# Designing a Binder for the Exposed Strand of Psb28

W92 is the only tryptophan in this target, the Photosystem II assembly factor Psb28. It lies on a helix that also presents I96, M99, D100 and A103. Beside that helix runs a strand, V21 to R25, with charged R22 and R25 among its residues and R27 just beyond. Two loops complete the site: V18 and P19 before the strand, and G107 to Q111 after the helix.

Each effect reported here rests on how a structure prediction model scores the interface; the structures are computed too, and nothing has been measured.

Target sequence: MGAMAEIQFIRGINEEVVPDVRLTRARDGSSGQAMFYFDNPKIVQEGNLEVTGMYMVDEEGEIVTRDVNAKFINGQPVAIEATYTMRSPQEWDRFIRFMDRYAASHGLGFQKSENS

The binder is a 72-residue miniprotein.

Starting sequence: MESIEIESIEIDGELFVTLKMTSESGNLSESIEEFDEIVEKIAEKYGLEIVRTEMEFNPNRFEFKAILKPKQ

Here is the predicted structure of the unmutated complex.
């Protein structure tokens, strides 16, 4: 039933659209930033614009960011952007573990040529 | 698929070196470790220090980029 890792804009409701994620990390790992871009996510399609944050949920608990913004074209919401800032190597490592699980849960991992 | 590109550019009299790696297979954590090892070897070989790293994740691939500059 529950996936190993999910992203939610409303607690308990999994967002099924997979985002593009861009990560930036300082050279010593002391800080980093993740920027998520959800193209036409399900919550936007359903017309619910009361997004108060983004919840990254896995077996270790949840990671929360409130830096979440809808993007509009011609007055219609078409995307959500979210930013999560990491301020320690521990937060970076925790986030990477989430991303590993998320990728595995949604079949987004790299596909190797196993039998070539 | 894995590819590695190295470029240099001068900005305001400072030399910067960009190393890019694209990987279409493997685990995210393992890919980050591999990239970090490559960046460190190149930095040591050419006397560079790491300024920052960036990566981009999407359903099909991971892209990694490191920005380096000559050691003082």
């Amino acid at each position: 039933m529950g996936a190993m890792a999910e992203i939610q804009f409303i607690r308990g409701i999994n967002e099924e659209v997979v985002p593009d994620v861009r990560l930036t990390r300082a050279r010593d790992g002391s800080s980093g930033q993740a920027m998520f871009y959800f193209d036409n996510p399900k919550i936007v399609q359903e017309g619910n614009l009361e997004v108060t944050g983004m919840y990254m949920v896995d077996e270790e608990g949840e990671i929360v960011t409130r830096d979440v913004n809808a993007k509009f074209i011609n007055g219609q919401p078409v995307a959500i952007e979210a930013t999560y800032t990491m301020r320690s190597p521990q937060e970076w490592d925790r986030f990477i573990r989430f991303m590993d699980r998320y990728a595995a849960s949604h079949g987004l991992g790299f596909q190797k040529s196993e039998n070539s | 698929m894995e590819s590695i590109e190295i470029e240099s550019i001068e900005i305001d009299g400072e030399l910067f070196v960009t190393l890019k790696m694209t990987s279409e297979s493997g685990n995210l954590s393992e890919s980050i470790e591999e990239f970090d090892e490559i960046v460190e070897k190149i930095a040591e070989k050419y006397g560079l220090e790491i300024v920052r790293t960036e990566m981009e994740f999407n359903p099909n691939r991971f892209e990694f980029k490191a920005i380096l500059k000559p050691k003082q």

In the starting model, the binder's third strand pairs with the target's strand through T53, M55 and F57. Its first helix places L28 on the target's I96 and M99, S29 at D100, and D36 in a salt bridge with R25. Each trial below changes several residues of the parent sequence, meaning the best design so far.

## The helix start and the loop before it

Trial 1 makes the changes E24->Q / L28->A / D36->Y / R52->I. In the parent sequence, L28 packs on the target's I96 and M99 and its backbone hydrogen-bonds to D100. D36 forms the salt bridge with R25, while E24 lies lightly against F110 and Q111, and R52 against T24, R25 and R27. The combination is predicted to impair binding, so the parent sequence stays. The model no longer places the binder with confidence, leaving no new contacts to compare. A likely factor is lost greasy surface at position 28, where alanine is much smaller than leucine.

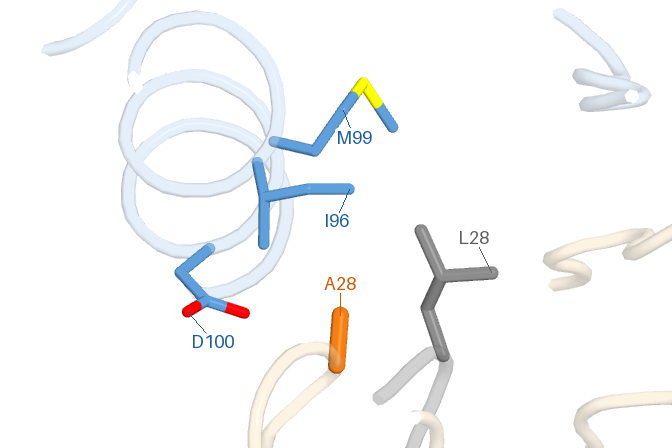
L28->A beside the target's I96, M99 and D100, with the old side chain in gray, the new one in orange and the target's residues in blue. In every panel, a dashed line is a polar contact in that particular model; the text counts only contacts that most of the models share.

Trial 2 turns to G26->L / I50->T / R61->Q. Binder residues G26 and R61 both lie lightly against the target's F110, and I50 packs on R27. The result is level with the parent sequence, which is kept. L26 now packs on G109 and F110, but T50 has only a light touch on R27, and Q61 makes slight contact with G109 and F110. One plausible reading is that the larger side chain at 26 gains about what the smaller one at 50 gives up.

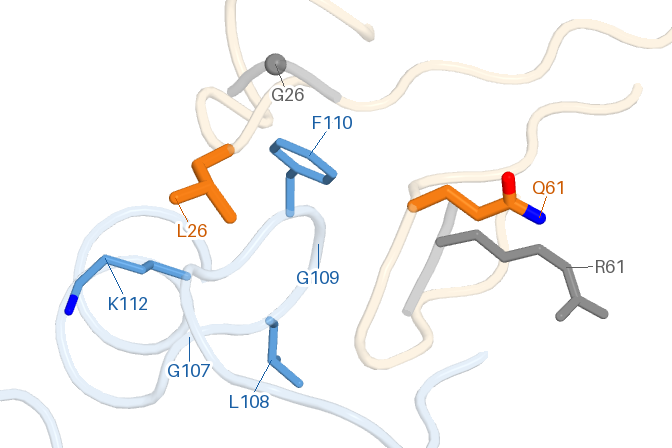
G26->L and R61->Q near the target's G107, L108, G109, F110 and K112.

## The paired strand and the turn beside D20

Trial 3 combines T53->V / N58->T / N60->K. T53 pairs backbone to backbone with the target's R25, N58 sits lightly by D20, and N60 lightly by F110. Predicted affinity is higher, and these changes carry forward. V53 keeps the pairing with R25. T58 packs on D20 and gains a backbone hydrogen bond with G109, and the binder's F62 now packs on L108. K60 has no steady contact, and F57 loses its packing on M99. The new contacts around T58 probably help, though the trial cannot separate them from the other changes.

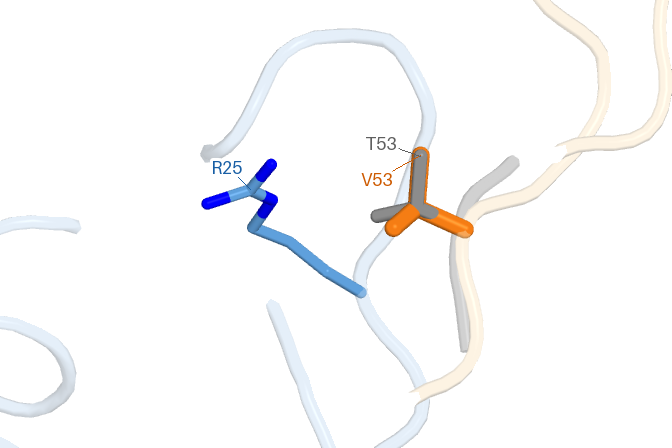
T53->V beside the target's R25.

Trial 4 applies E56->L / P59->R. E56 packs on the target's R22 and forms a salt bridge with it, but also brings its negative charge close to D20. P59 packs on L108. The new version comes out ahead in the prediction and becomes the parent sequence. L56 still packs on R22, without the salt bridge. R59 packs on V18 and forms a backbone hydrogen bond with F110. Relief from the like charges of E56 and D20 may contribute.

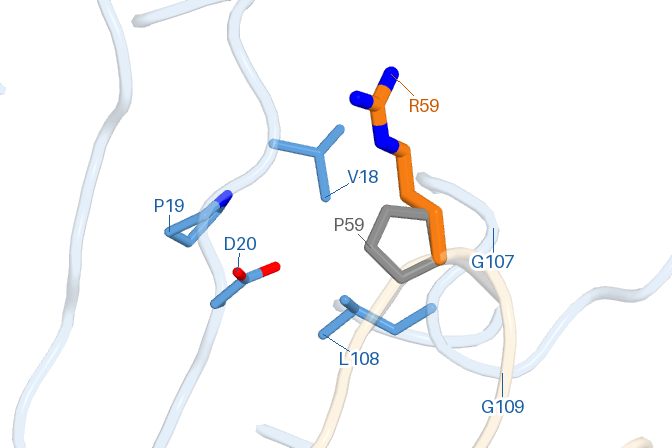
P59->R near the target's V18, P19, D20, G107, L108 and G109.

## The middle of the strand, facing L23

Trial 5 changes neighbouring parts of the binder's strand: I50->K / E54->Q / M55->E. I50 packs on the target's R27, and E54 lies lightly along R22, L23 and T24. M55 pairs with L23 through the backbone and packs on both L23 and W92. The trio scores far below the parent sequence and is dropped. No trustworthy placement remains. A charged glutamate is probably a poor match for the greasy surface of L23 and W92, although K50 also puts a positive charge near R27.

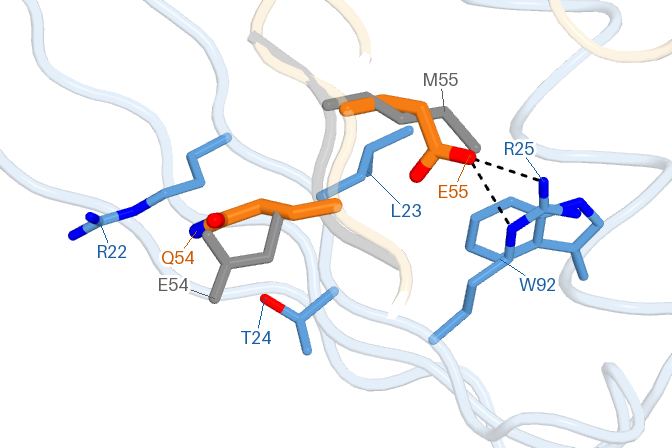
M55->E and E54->Q beside the target's R22, L23, T24, R25 and W92.

Trial 6 tests L28->F / L56->I / F57->S. L28 packs on the target's M99 and A103, and L56 on R22. F57 pairs with V21 and packs on V21 and L23. Predicted affinity is much lower, so the parent sequence is unchanged, and again the model cannot settle the binder on the site. Serine is small and polar, so it likely gives up most of the cover that F57 provides; the share due to the other two changes is unknown.

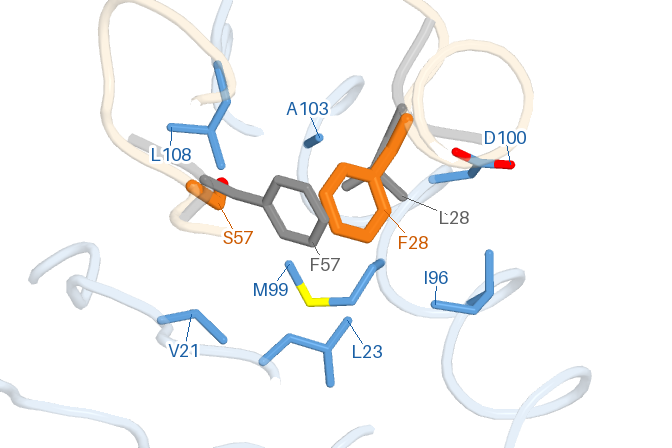
L28->F and F57->S near the target's V21, L23, I96, M99, D100, A103 and L108.

Trial 7 brings D36->E / I50->D / L56->V. D36 holds the salt bridge with the target's R25, I50 packs on R27, and L56 packs on R22. The outcome is far behind in the prediction, and the changes are discarded. Yet E36 keeps the salt bridge, V56 still packs on R22, and D50 has a backbone hydrogen bond to R27 in place of the packing. T58 loses its packing on D20. These modest differences do not explain so large a drop.

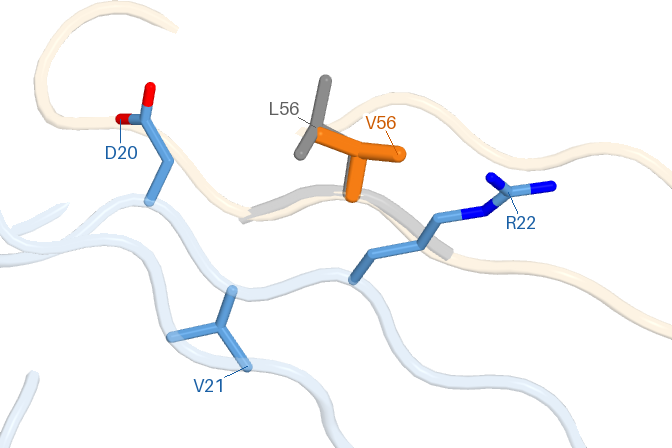
L56->V beside the target's D20, V21 and R22.

## Between the helix at M99 and the charge at R22

Trial 8 introduces S25->G / L28->I / R52->S. S25 only grazes the target's G109, L28 packs on M99 and A103, and R52 packs on T24. The combination is predicted to improve binding, so it replaces the parent sequence. I28 keeps its packing and adds a backbone hydrogen bond to D100. G25 still grazes G109, and S52 has no steady contact. Nearby, the unchanged E54 now packs on R22 and forms a salt bridge with it. That meeting of opposite charges is a likely contributor, whichever change brings it about.

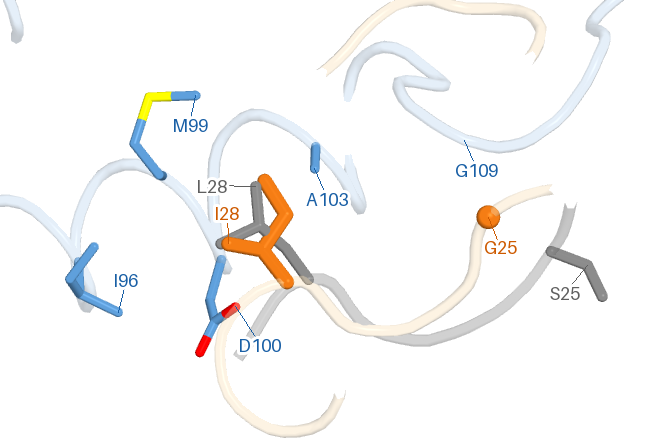
L28->I and S25->G near the target's I96, M99, D100, A103 and G109.

Trial 9 uses E24->D / I32->Q / E54->D. E24 lightly meets the target's G109, and I32 lies lightly by R25 and I96. E54 holds the packing and salt bridge with R22. The prediction puts this version far behind, and the parent sequence remains. D54 hydrogen-bonds to T24 and loses both contacts with R22. D24 and Q32 still make only light contacts. Aspartate is shorter than glutamate, which may be why R22 is given up.

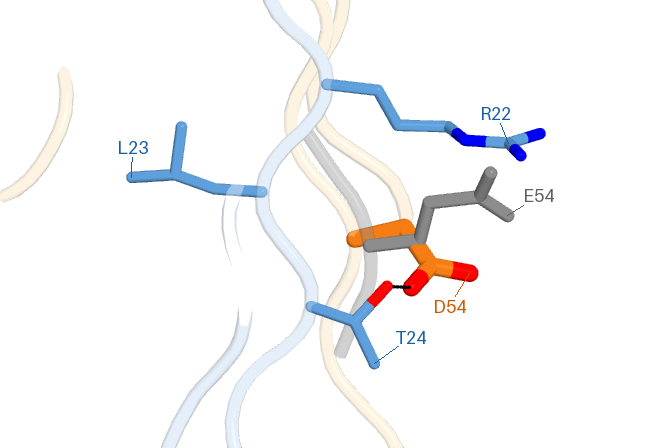
E54->D beside the target's R22, L23 and T24.

Trial 10 pairs the same change at 54 with two others: E24->K / E54->D / F57->M. The old contacts are E24 lightly on the target's G109, E54 on R22, and F57 paired with V21 and packed on L23. This version, too, scores far below the parent sequence and goes no further. D54 keeps the salt bridge with R22 this time, but not the packing. M57 keeps its pairing and packs on V21, L23 and L108, while K24 lightly touches G109, F110 and Q111. The shorter acid's weaker cover of R22 may matter, but the contacts do not account for the full loss.

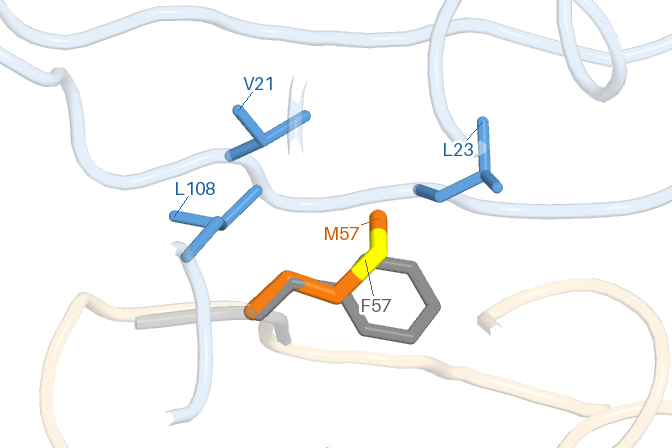
F57->M near the target's V21, L23 and L108.

Trial 11 tries I28->M / I50->E / E54->Q. I28 packs on the target's M99 and A103 with a backbone hydrogen bond to D100, I50 lightly touches R27, and E54 packs on and salt-bridges with R22. Predicted affinity is lower, and the parent sequence is retained. M28 packs only on M99, and its bond to D100 is gone. E50 packs on R27, and G26 gains a backbone hydrogen bond with G109. Q54 merely brushes L23 and T24. Glutamine has no charge to offer R22, a probable part of the loss.

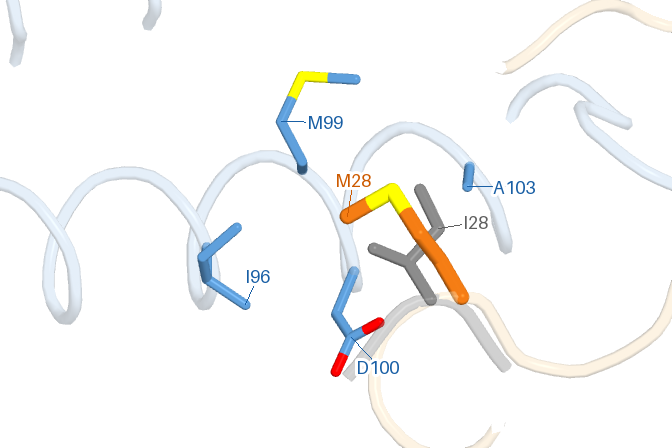
I28->M beside the target's I96, M99, D100 and A103.

## The loop at L108 and the residues around it

Trial 12 spreads its changes widely: G26->V / M55->Q / T58->R / F62->L. G26 lightly touches the target's L108, G109 and F110. M55 pairs with L23 and packs on L23 and W92. T58 packs on D20 and bonds with G109 through the backbone, and F62 packs on L108 and G109. Together they are predicted to impair binding badly, and none is kept. The binder loses its confident placement. Glutamine's polarity probably suits L23 and W92 less well than methionine, but the other changes may be equally costly.

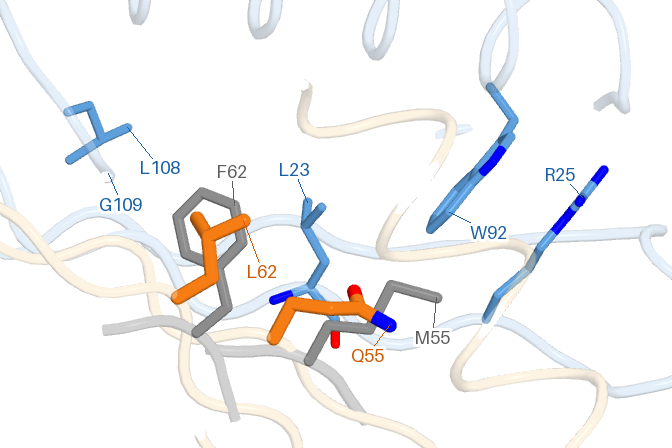
M55->Q and F62->L near the target's L23, R25, W92, L108 and G109.

Trial 13 comprises G26->P / S29->L / D36->N / F57->L. G26 again lies lightly along the target's L108 to F110. S29 hydrogen-bonds to D100 with its backbone and makes a further hydrogen bond there. D36 salt-bridges with R25, and F57 pairs with V21 and packs on L23. The design falls far behind the parent sequence, which stands. With no reliable pose, the new contacts are unknown. Asparagine lacks the negative charge that D36 offers R25, a plausible part of the cost.

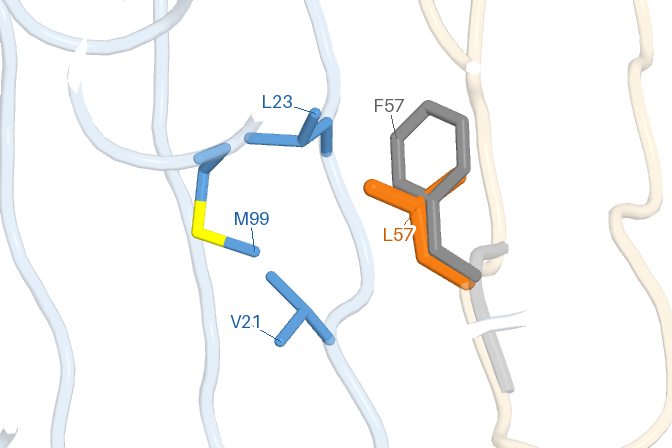
F57->L beside the target's V21, L23 and M99.

## D100, the loop edge and the binder's far side

Trial 14 makes the changes S23->A / E24->K / N27->K / I42->L. S23 and I42 have no steady contact with the target, E24 grazes G109, and N27 lies lightly by D100. Predicted affinity rises, and all four changes enter the parent sequence. K27 now packs on D100, where its positive charge meets a negative one, a likely benefit. K24 still only grazes G109. Elsewhere, G25 and R59 each gain a backbone hydrogen bond with G109, and I50 gains one to R27.

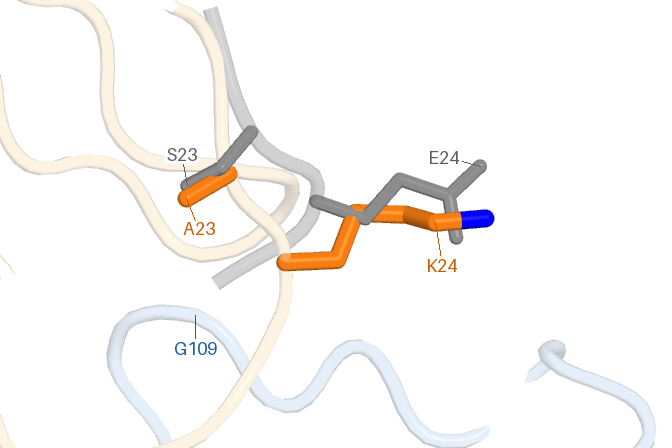
E24->K and S23->A near the target's G109.

Trial 15 moves away from the interface with S31->L / L68->M. Neither old residue steadily touches the target. The prediction barely moves, and the parent sequence is left alone. The new residues make no steady contact either. A few contacts elsewhere disappear: I28 on A103, the I50 bond to R27, and the R59 bond with Q111. With both changes off the interface, a small effect is unsurprising.

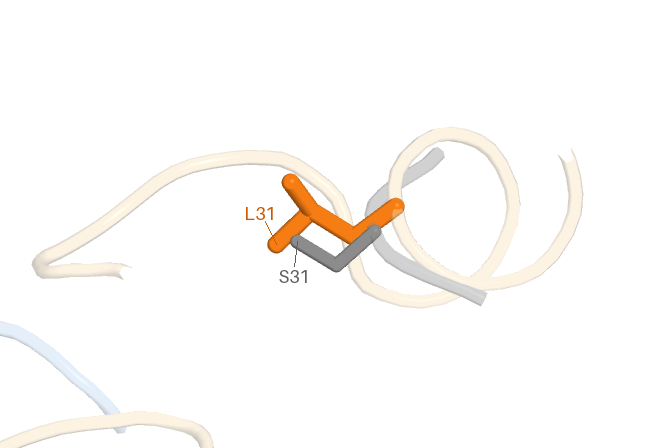
S31->L, with no target residue close enough to be drawn.

Trial 16 returns to the loop with R59->A / F62->L. R59 packs on the target's V18 and forms backbone hydrogen bonds with G109, F110 and Q111, while F62 packs on L108 and G109. The pair comes out behind in the prediction, so the parent sequence holds. A59 keeps V18 but loses those bonds, and L62 packs on F110 instead. F57 gains packing on M99, Y102 and L108, but G25 loses its bond with G109, I28 its packing on A103, and M55 its packing on W92. The smaller side chains may hold the loop less firmly.

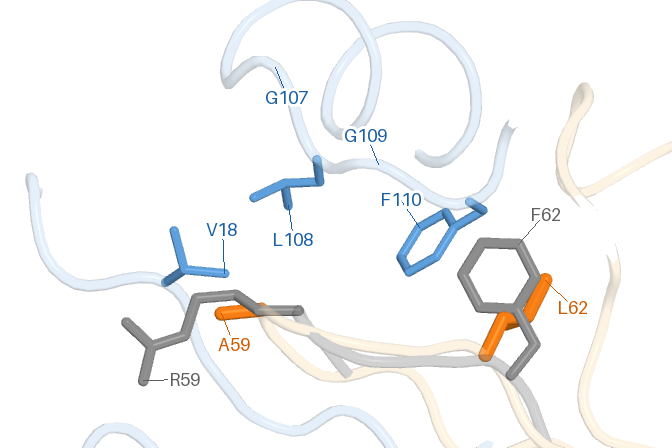
R59->A and F62->L beside the target's V18, G107, L108, G109 and F110.

The overall best is the design from trial 14, which scores far above the starting design, with a confidently modelled interface.

Final sequence: MESIEIESIEIDGELFVTLKMTAKGGKISESIEEFDEIVEKLAEKYGLEIVSVEMLFTRKRFEFKAILKPKQ

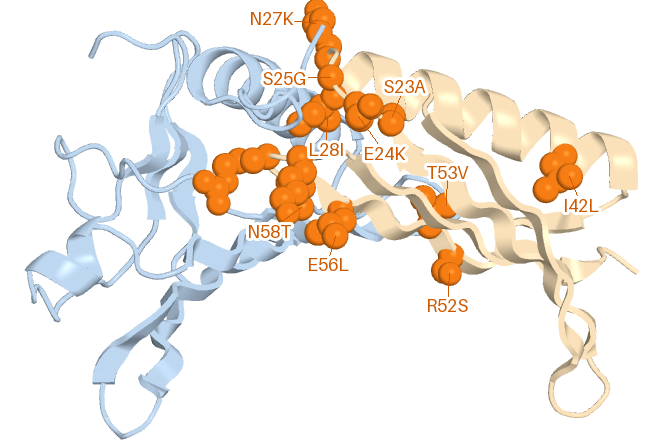
The whole final complex, with the target in pale blue, the binder in pale orange, and the side chains that differ from the start as orange spheres.

## What this target wants from a binder

The predictions favor a binder strand that pairs with the target's V21, L23 and R25, as F57, M55 and V53 do. Position 55 calls for a greasy side chain against L23 and W92; both polar replacements belong to failing combinations. At 57, phenylalanine is the safest choice, since serine, methionine and leucine all appear in designs that fall far behind.

Glutamate at 54 suits the target's R22. Aspartate and glutamine each fail in two different combinations. At 56, leucine over R22 is favored, with no acid close to D20. Aspartate at 36 is best kept for R25, although the glutamate result remains unexplained. Position 50 tolerates threonine in one early trial, while charged residues there appear only in losing sets.

On the helix, isoleucine at 28 fits M99 and A103; alanine, phenylalanine and methionine all come with losses. S29 is worth keeping at D100, and lysine at 27 adds a matching charge. Around the loop, T58, R59 and F62 work together against D20, V18, L108 and G109, and F62->L appears in two losing trials.

What to avoid is polarity facing L23 and W92, shortened or neutral side chains facing R22, and negative charge beside D20. Because every trial changes several residues at once, these are leanings for each position, not isolated proofs.